Shaping a minibinder against a MobA-like NTP transferase domain

This site on a MobA-like NTP transferase domain-containing protein from Hyphomicrobiales poses a problem of mixed chemistry. Nonpolar side chains from helices and strands lie beside charged and polar groups, and a binder must cover them while paying for the water it displaces. All structures and binding outcomes here are computed predictions, not measurements.

Target sequence: MTAALVLAGTRKGGDQLAEFAGVSHKALIPVGGEPMLERVVHALKESGRVDRIVVSINRPKLVTMPGVEVIRSARTLSESVIDGLRTTGGPTLITTADHALLEPEWVRYFMDHRPAKDVVIGVARAEIVMAAAPDTKRTFIKLADAAYSGCNLFHLDNVDAEHAIGLWREFEQLRKKPLKMLHKLGPSAILAYAMGRLTVARVIAEVERIGGLTAGVVEMPFGRAAIDVDKPEDLILVRRLVEAA

Starting binder: MTLAELDKMDPKEMLKTIAKIAYPNGISYSEVKKKFRDFAVGLFKLLFFMSESDLKDVNEEFNQ

A model of the two together, with the target as the first chain:
């Protein structure tokens, strides 16, 4: 049985986007006439792959839809994930409330194709994303085997989640010290990147080494799965994509 | 030069040394900074659900 954790906490940037959209919270911004959070929850329910949905949000009283549990988000993303995992108490699918285009088929694909690993992330190749949404301003990590974007789908199973999330927290804190972050990743990966030889498989192997856990990816064949809503141009894009469907 | 020797270096010195190893025929300092900045930003976005605005500090350090 798998629970879903939907990350809906916001900071200053999300408050600015909510103000731009004329609503009280980013997760409540309508896309195709439906709040983004409700679109995500409906896709998860209709997937048939999760039996419980926990929403982590900085203002819990804003969540009025039935069929979800609501918890208050923490100050950091990593701590919100930890608190969410303690609430789900088992295998957990993690996504975000701004994954406004999420479809049940994408959830089924991710869950059904995930390798048996402690941590699995969903990724999409840039060519697939650009074919599906040529106007996207999404940026990609350019590796030797392809350019990739994350798809805001993450699965955690049967692992010392507090240890793995503790390392995630450490990396999150290093965003202000990116040279130290690169040093912690290690010279082997950095050299491979500089020489044009670093593959996504090697990145995952470094995550495994650093975390002391097993990891894998699902390559999503759905280019729109890489699109979330962070800036006004993202919102304009996703509204247009839903209207044209 | 070994990976263990690189690992013992200060982070900035390690990146400069790696750049010399990887680009022996020369590359502009600006292009080297851009490559490592793009790598760091890409890793955070791929692995940690971070937005571009969450990663402003990464860009600022590499621009110095």
């Amino acid at each position: 049985m798998t629970a879903a954790l939907v990350l809906a906490g916001t900071r200053k940037g999300g408050d600015q986007l909510a103000e731009f959209a004329g609503v009280s919270h980013k997760a409540l911004i309508p896309v195709g006439g439906e709040p983004m959070l409700e679109r995500v929850v409906h896709a998860l329910k209709e997937s048939g792959r999760v039996d419980r949905i926990v929403v982590s949000i900085n203002r819990p009283k804003l969540v009025t839809m039935p069929g979800v549990e609501v918890i208050r988000s923490a100050r950091t993303l990593s701590e919100s994930v930890i608190d969410g995992l303690r609430t789900t108490g088992g295998p957990t699918l993690i996504t975000t409330a701004d994954h406004a285009l999420l479809e049940p088929e994408w959830v089924r694909y991710f869950m059904d194709h995930r390798p048996a690993k402690d941590v699995v992330i969903g990724v999409a190749r840039a060519e697939i994303v650009m074919a599906a949404a040529p106007d996207t301003k999404r940026t990609f990590i350019k590796l030797a085997d392809a350019a990739y974007s994350g798809c805001n789908l993450f699965h955690l199973d049967n692992v010392d989640a507090e240890h793995a999330i503790g390392l995630w927290r450490e990396f999150e804190q290093l965003r202000k010290k990116p040279l130290k972050m690169l040093h912690k990743l290690g010279p082997s990966a950095i050299l491979a990147y500089a020489m044009g030889r670093l593959t996504v498989a090697r990145v995952i192997a470094e995550v495994e080494r650093i975390g002391g856990l097993t990891a894998g990816v699902v390559e999503m064949p759905f280019g729109r799965a890489a699109i979330d809503v962070d800036k006004p141009e993202d919102l304009i894009l996703v509204r247009r994509l839903v209207e044209a469907a | 030069m070994t990976l263990a020797e690189l690992d013992k270096m200060d982070p900035k010195e390690m990146l400069k040394t790696i750049a010399k190893i990887a680009y022996p025929n020369g590359i502009s300092y600006s292009e080297v900074k851009k490559k490592f900045r793009d790598f760091a930003v890409g890793l955070f976005k791929l692995l940690f659900f971070m937005s571009e605005s969450d990663l402003k500090d990464v860009n600022e350090e590499f621009n110095q």

Each round mutates the baseline, the best design so far. Mutations are always in the 64-residue binder; residues numbered above 64 are the target's, and lower numbers are the binder's unless stated otherwise.

Round 1 changes Asp7 to Ala, Met14 to Arg and Phe48 to Lys. Asp7 and Met14 contact the target's His183 and Pro187, while Phe48 lies against Trp168 and Phe171. The result is a large predicted loss. Ala7 loses a backbone hydrogen bond to His183, Arg14 bonds to that histidine, and Lys48 leaves the aromatic rings for a salt bridge with Asp228. The new polar pairs probably cannot repay the lost nonpolar contact.

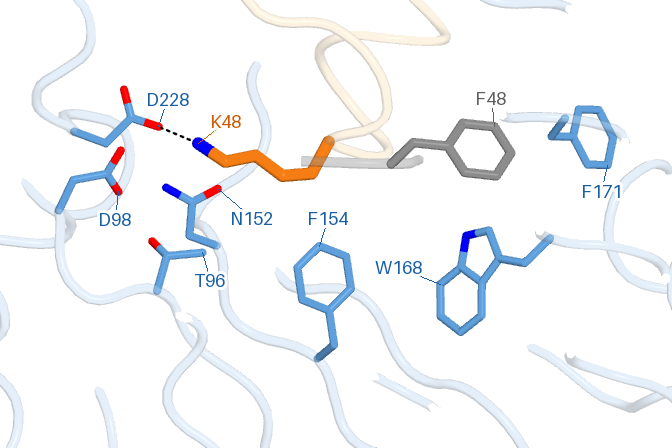
Phe48 to Lys near Trp168, Phe171 and Asp228, with the old side chain gray, the new one orange and target residues blue. Only one of the repeated predictions is pictured each time, with dashes for its possible hydrogen bonds; a bond that most other predictions lack is treated as absent in the text.

Round 2 tries Leu3 to Phe, Phe44 to Ala and Asp54 to Ser. Leu3 touches Pro187 and Ser188, Phe44 covers Leu174, Arg175 and Met181, and Asp54 makes a backbone hydrogen bond to Arg175. The design ranks about level, so the baseline stays. Phe3 also reaches Leu191, while Ala44 and Ser54 only graze the target. A gain and a loss may be cancelling.

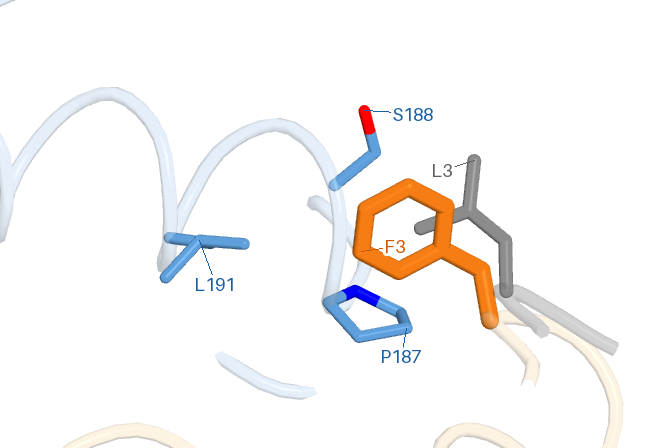
Leu3 to Phe beside target Pro187, Ser188 and Leu191.

Round 3 combines Leu3 to Gln, Asp7 to Ser and Lys35 to Leu. The first two sit on Pro187, and Lys35 has a backbone hydrogen bond to Tyr193. The ranking hardly moves, and nothing is kept. Gln3 lets go of Ser188 and Ser7 of Pro187, while Leu35 rests on Tyr193 and Ala194, suggesting some tolerance at these positions.

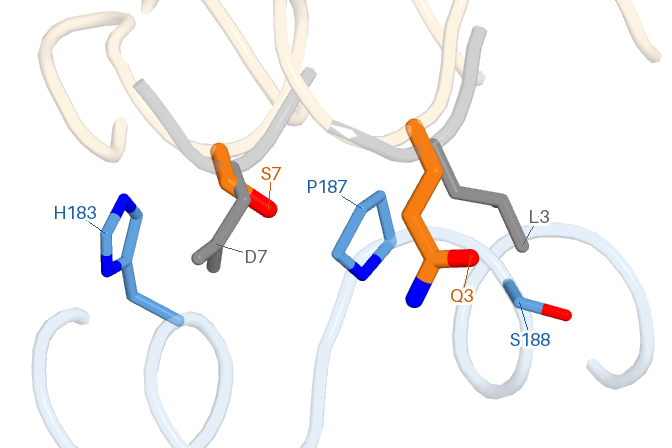
Leu3 to Gln and Asp7 to Ser near target His183, Pro187 and Ser188.

Round 4 takes Asp7 to Phe, Ile18 to Leu and Asp57 to Ala. Asp7 adjoins His183, Ile18 in the binder's second helix spans Pro187, Ile190 and Leu191, and Asp57 touches Lys176. This design ranks lower. Phe7 adds Gly186 and Ala57 keeps Lys176, but Leu18 misses Leu191, so its different branching may fit less well.

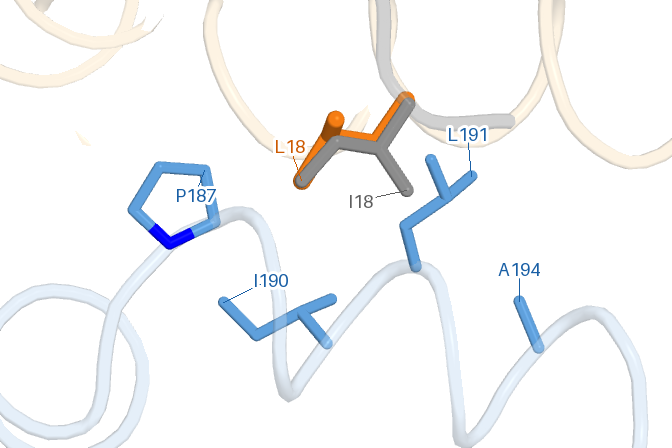
Ile18 to Leu against target Pro187, Ile190 and Leu191.

Round 5 makes Pro11 to Tyr, Phe49 to Ser and Glu61 to Met. Pro11 meets Leu179, Lys180 and His183; Phe49 reaches from a loop to Ile94, Asn152, Phe154 and Trp168; Glu61 touches Pro178. The variant ranks far worse. Ser49 hydrogen-bonds to Asn152 but gives up Ile94 and Trp168, Tyr11 retains only Leu179, and Met61 stays on Pro178. Emptying the space that the Phe49 ring fills is a likely cost.

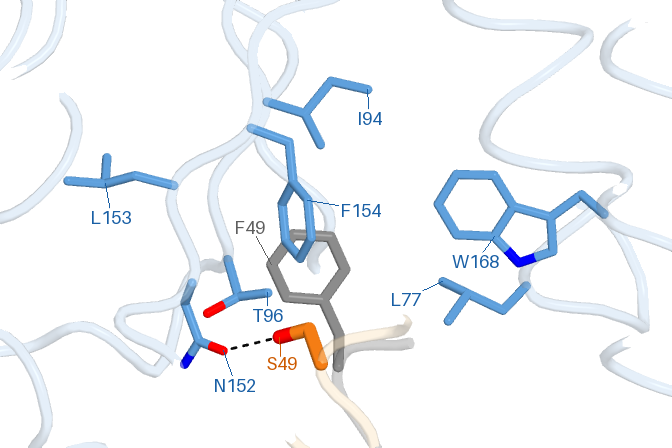
Phe49 to Ser among target Ile94, Asn152, Phe154 and Trp168.

Round 6 changes Ala40 to Gly, Leu46 to Lys and Asp57 to Met. Ala40 touches Leu182, Leu46 the strand residues Ile121 and Val123, and Asp57 Lys176. A large predicted loss follows. The binder cannot be placed reliably, so its new contacts are unknown. Lysine may be unwelcome on a nonpolar surface, and glycine may loosen the binder's third helix.

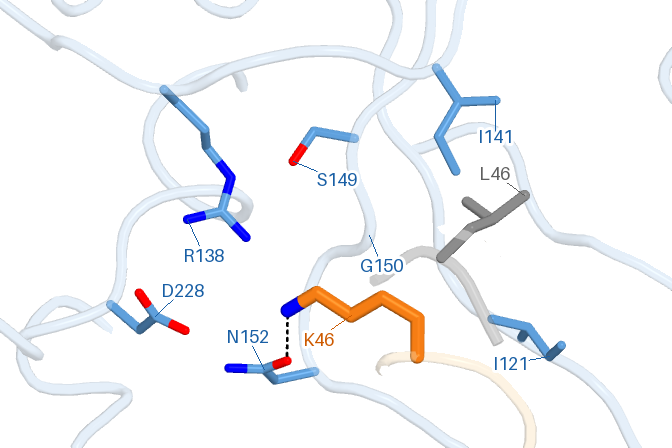
Leu46 to Lys near target Ile121, Ile141 and Asp228.

Round 7 brings Ile21 to Leu, Ala22 to Tyr and Glu61 to Leu, at positions touching Leu191, Ala194 and Pro178 respectively. It is far inferior by the score. Leu61 keeps Pro178, but Leu21 loses steady contact, Tyr22 takes over Leu191, and the binder's Tyr23 loses its hydrogen bond to the Ala194 backbone. The bulky ring probably disturbs how the second helix sits.

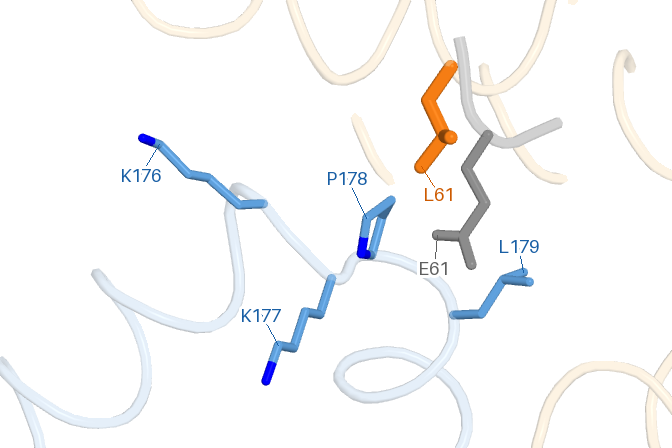
Glu61 to Leu beside target Pro178 and Leu179.

Round 8 tries Leu3 to Phe, Asp7 to Gln and Glu61 to Phe. Leu3 lies on Pro187 and Ser188, Asp7 by His183 and Pro187, and Glu61 on Pro178. The design ranks better and becomes the baseline. Gln7 adds hydrogen bonds to the backbone and side chain of His183, Phe3 gains Leu191, and Phe61 gains Leu179. Extending the interface while preserving existing contacts plausibly helps, though no single mutation can take the credit.

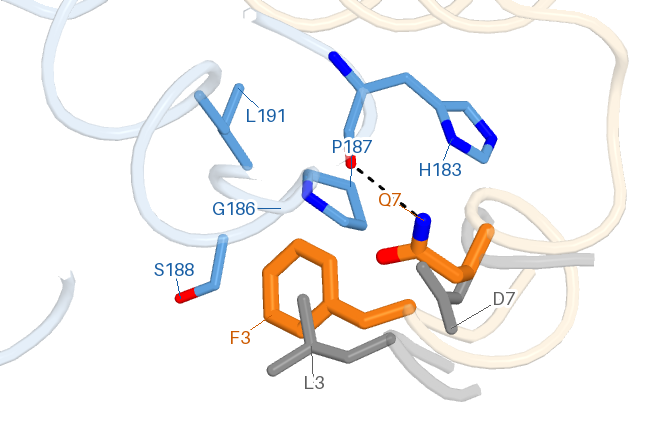
Asp7 to Gln and Leu3 to Phe near target His183, Pro187 and Leu191.

Round 9 takes Lys35 to Leu, Asp38 to Thr and Leu46 to Gln. Lys35 bonds to Tyr193, Asp38 brushes it, and Leu46 rests on Val123. This gives a predicted loss. Leu35 adds Ala194, Thr38 stays marginal, and Gln46 trades Val123 for Ile141, Ser149 and Gly150. Since round 3 tolerates Leu35, the polar side chain at 46 is a likelier cause.

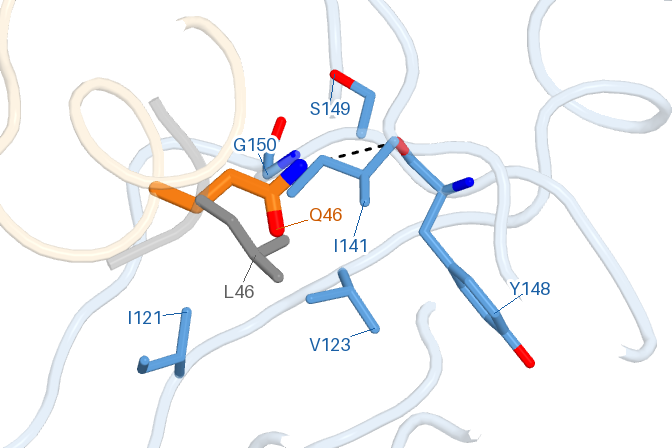
Leu46 to Gln among target Val123, Ile141, Ser149 and Gly150.

Round 10 combines Phe49 to Ile, Ser51 to Asn and Val58 to Lys. Phe49 sits among the target's Leu7, Ile94, Asn152, Phe154 and Trp168; Ser51 touches Asp230; Val58 meets Arg175 and Pro178. The variant ranks worse. Ile49 holds Phe154 but otherwise shifts to Leu77 and Thr96, Asn51 keeps Asp230, and Lys58 has no lasting contact. Nonpolar character alone may be insufficient at 49, although the packing lost at 58 could also be responsible.

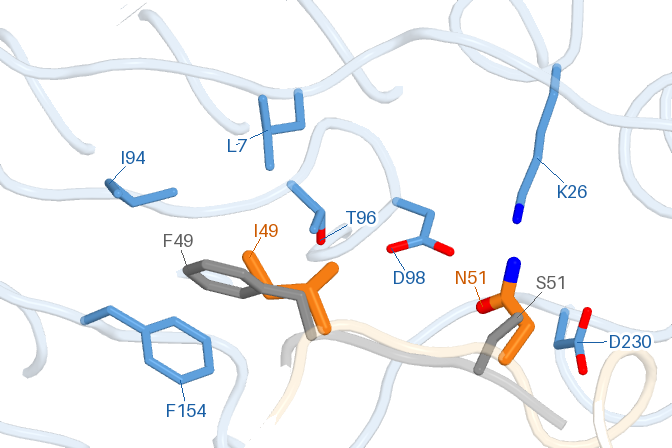
Phe49 to Ile and Ser51 to Asn near target Ile94, Thr96, Phe154 and Asp230.

Round 11 makes Phe39 to Leu, Leu46 to Phe and Asp54 to Leu. Phe39 nestles among Ile141, Leu182, Leu185, Ile190, Tyr193 and Leu198, Leu46 touches Val123, and Asp54 bonds to Arg175. The design is inferior by the score. Phe46 spreads onto Ile141, Tyr148 and Val200, and Leu54 moves to the target's Arg11. Leu39 loses Leu185, Ile190 and Leu198, and probably underfills its pocket.

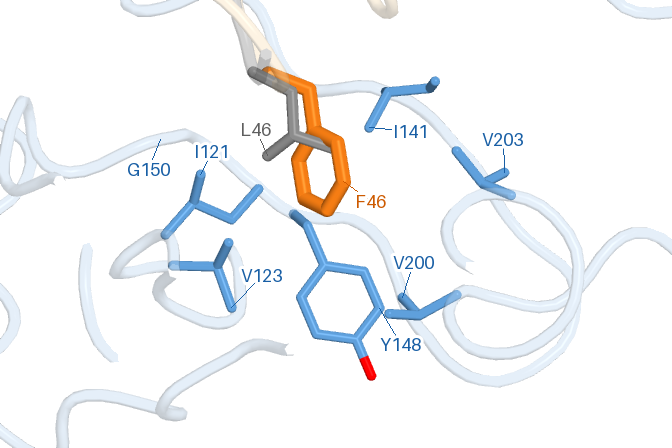
Leu46 to Phe among target Val123, Ile141, Tyr148 and Val200.

Round 12 changes Asp38 to Glu, Phe39 to Trp and Asp57 to Glu. Asp38 grazes Tyr193, Phe39 fills the pocket just described, and Asp57 touches Lys176. It ranks far lower. Glu38 forms a salt bridge with Lys142, and Trp39 and Glu57 keep the old partners, so these contacts do not explain the drop. Elsewhere the binder's Leu15 loses Leu179 and Ile190, hinting that the larger ring displaces its neighbours.

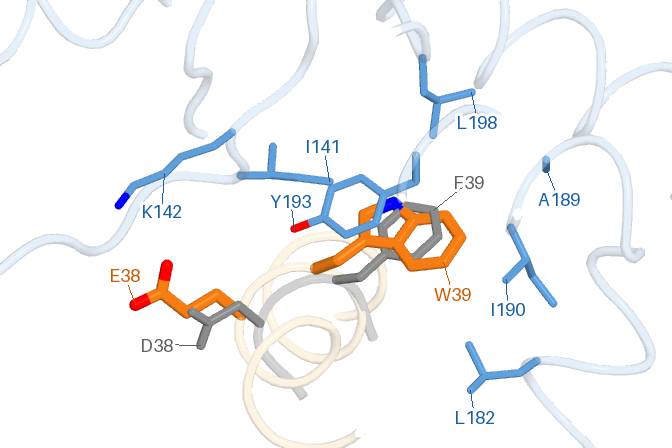
Phe39 to Trp and Asp38 to Glu near target Lys142, Leu182, Ile190 and Tyr193.

Round 13 brings Lys35 to Gln, Leu43 to Lys and Leu47 to Met. Lys35 bonds to Tyr193, Leu43 contacts Ile141, Met181 and Val203, and Leu47 meets Val207. The predicted loss is large. Gln35 scarcely reaches Tyr193, Met47 keeps Val207, and Lys43 touches only Leu185. Placing a charge in such oily surroundings is probably costly.

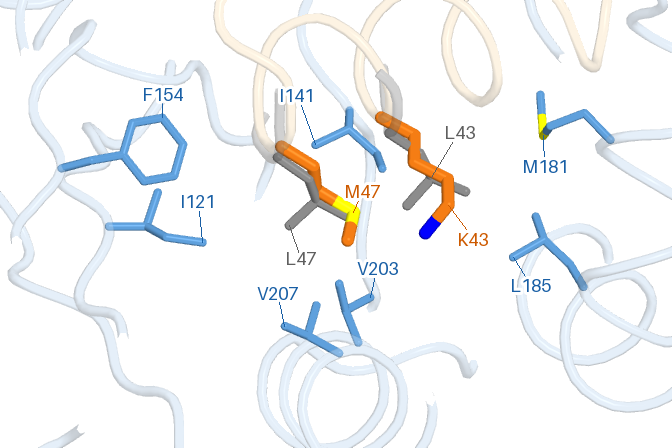
Leu43 to Lys and Leu47 to Met among target Ile141, Leu185, Val203 and Val207.

Round 14 tries Met14 to Leu, Leu43 to Met and Asp57 to Glu. Met14 lies on His183 and Pro187, Leu43 on Ile141, Met181 and Val203, and Asp57 on Lys176. The variant ranks lower. Leu14 and Glu57 keep their partners, and Met43 swaps Met181 for Leu185. The binder's Gln7 loses its added hydrogen bonds to His183, so the cost may be indirect.

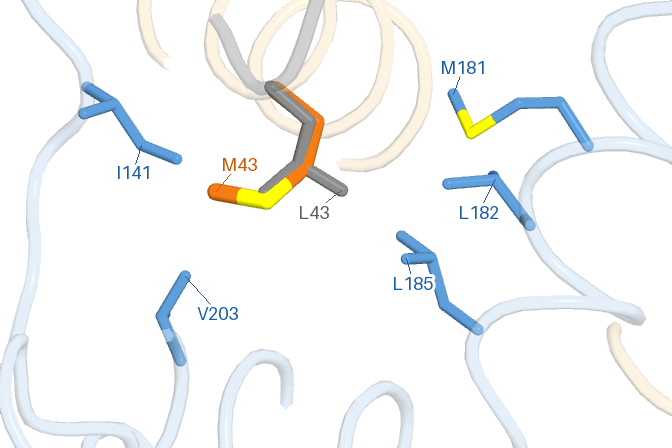
Leu43 to Met near target Ile141, Met181, Leu185 and Val203.

Round 15 combines Lys35 to Val, Leu43 to Ile and Asp57 to Glu. Again Lys35 bonds to Tyr193, Leu43 meets Ile141, Met181 and Val203, and Asp57 touches Lys176. This is a predicted gain, and all three mutations enter the baseline. Val35 rests on Tyr193 and Ala194, Ile43 swaps Met181 for Leu185, Glu57 only skims the target, and the binder's Phe39 gains Ala189. Met43 has the same partners in round 14, so any benefit at 43 may come from isoleucine's more rigid shape; Val35 could equally contribute.

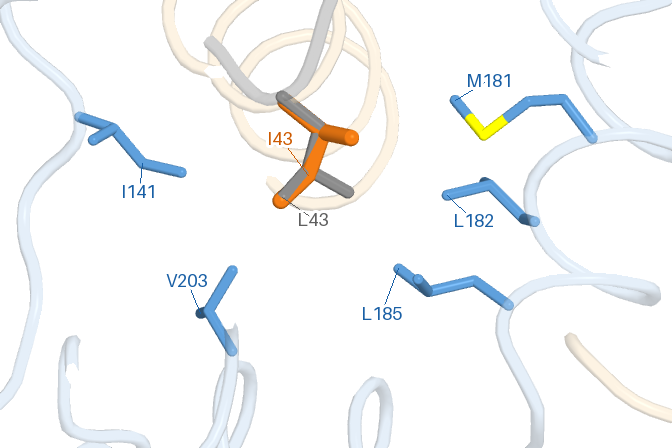
Leu43 to Ile near target Ile141, Met181, Leu185 and Val203.

Round 16 takes Asn25 to Asp, Ala40 to Leu and Val41 to Lys. Only Ala40 has a steady target partner, Leu182. The ranking is essentially unchanged, and the baseline stands. Asp25 and Lys41 remain disengaged, while Leu40 adds Pro178 and Met181. Losses elsewhere, including Phe39's contact with Ile141, may offset that addition.

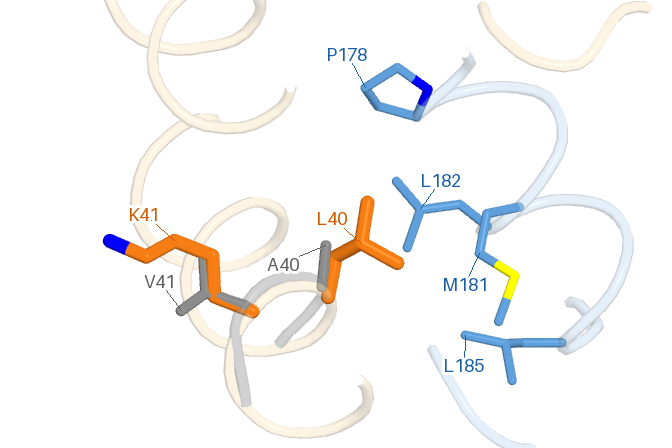
Ala40 to Leu and Val41 to Lys with target Pro178, Met181 and Leu182.

Round 17 makes Gly42 to Val, Phe44 to Tyr and Phe48 to Ile. Gly42 grazes Ile141, Phe44 contacts Phe171, Arg175 and Met181, and Phe48 lies on Trp168 and Phe171. The design ranks far worse. Ile48 keeps both partners, and Tyr44 adds hydrogen bonds to the target backbone. Val42 settles on Ile141 as the binder's Phe39 and Ile43 lose it, suggesting that added bulk unseats the third helix.

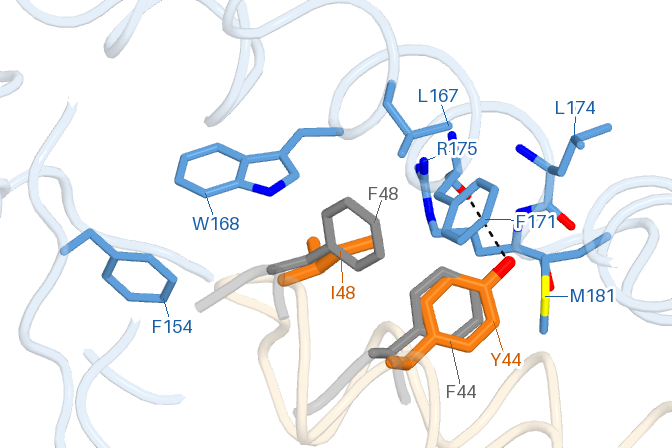
Phe44 to Tyr and Phe48 to Ile among target Trp168, Phe171, Arg175 and Met181.

Round 18 changes Lys12 to Val, Ile18 to Phe and Ala22 to Ile. Lys12 brushes Leu179, Ile18 spans Pro187, Ile190 and Leu191, and Ala22 lightly meets Leu191, Ala194 and Met195. It is far inferior by the score. Val12 stays marginal, Phe18 keeps the same partners, and Ile22 has none. The binder's Met14 loses Pro187 and its Ile21 loses Leu191, perhaps because larger side chains push the second helix away.

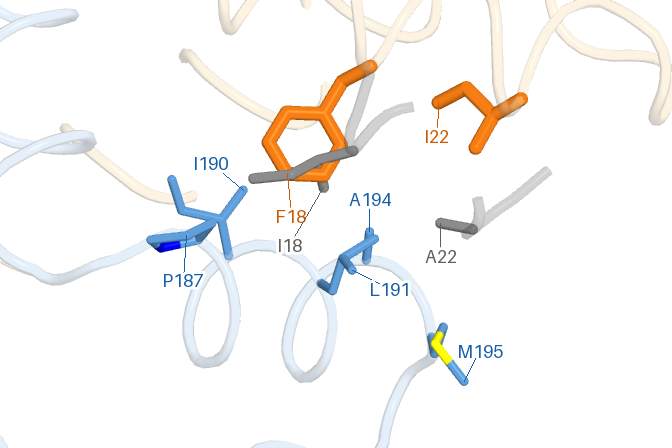
Ile18 to Phe and Ala22 to Ile near target Pro187, Ile190, Leu191 and Ala194.

The best design is the baseline from round 15, which ranks far higher than the start and has a confidently predicted interface. It carries Leu3 to Phe, Asp7 to Gln and Glu61 to Phe from round 8, plus Lys35 to Val, Leu43 to Ile and Asp57 to Glu.

Final binder: MTFAELQKMDPKEMLKTIAKIAYPNGISYSEVKKVFRDFAVGIFKLLFFMSESDLKEVNEFFNQ

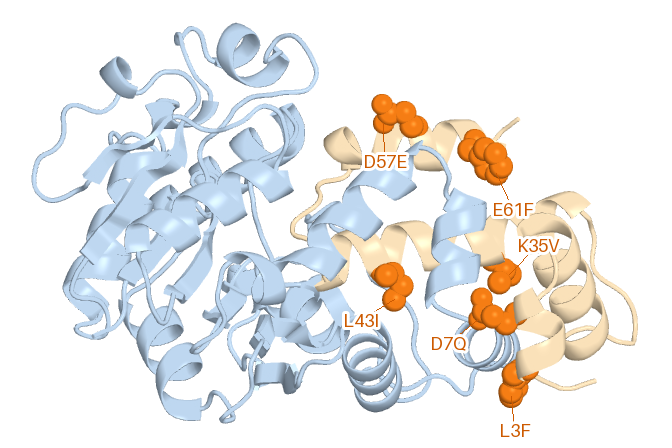
The whole final complex, with the target pale blue, the binder pale orange and side chains that differ from the start as orange spheres.

Because the mutations come in groups, preferences at single positions are inferences. The predictions favor a nonpolar core on the binder's third helix and the loop after it: phenylalanine at 39 among Leu182, Ile190 and Tyr193, phenylalanines at 48 and 49 around Trp168, and aliphatic side chains at 43, 46 and 47 facing Ile141, Val123 and Val207. On the second helix, they favor isoleucine at 18 and a small residue at 22. Around this core, the preferred combination has Phe3 on Pro187 and Leu191, Gln7 hydrogen-bonding to His183, Val35 on Tyr193 and Ala194, and Phe61 on Pro178 and Leu179.

The predictions disfavor charged or polar side chains at 43, 46, 48 and 49, a smaller or larger residue at 39, and extra bulk at 18, 22 and possibly 42. Designs that gain a salt bridge or hydrogen bond while disturbing the nonpolar core rank lower.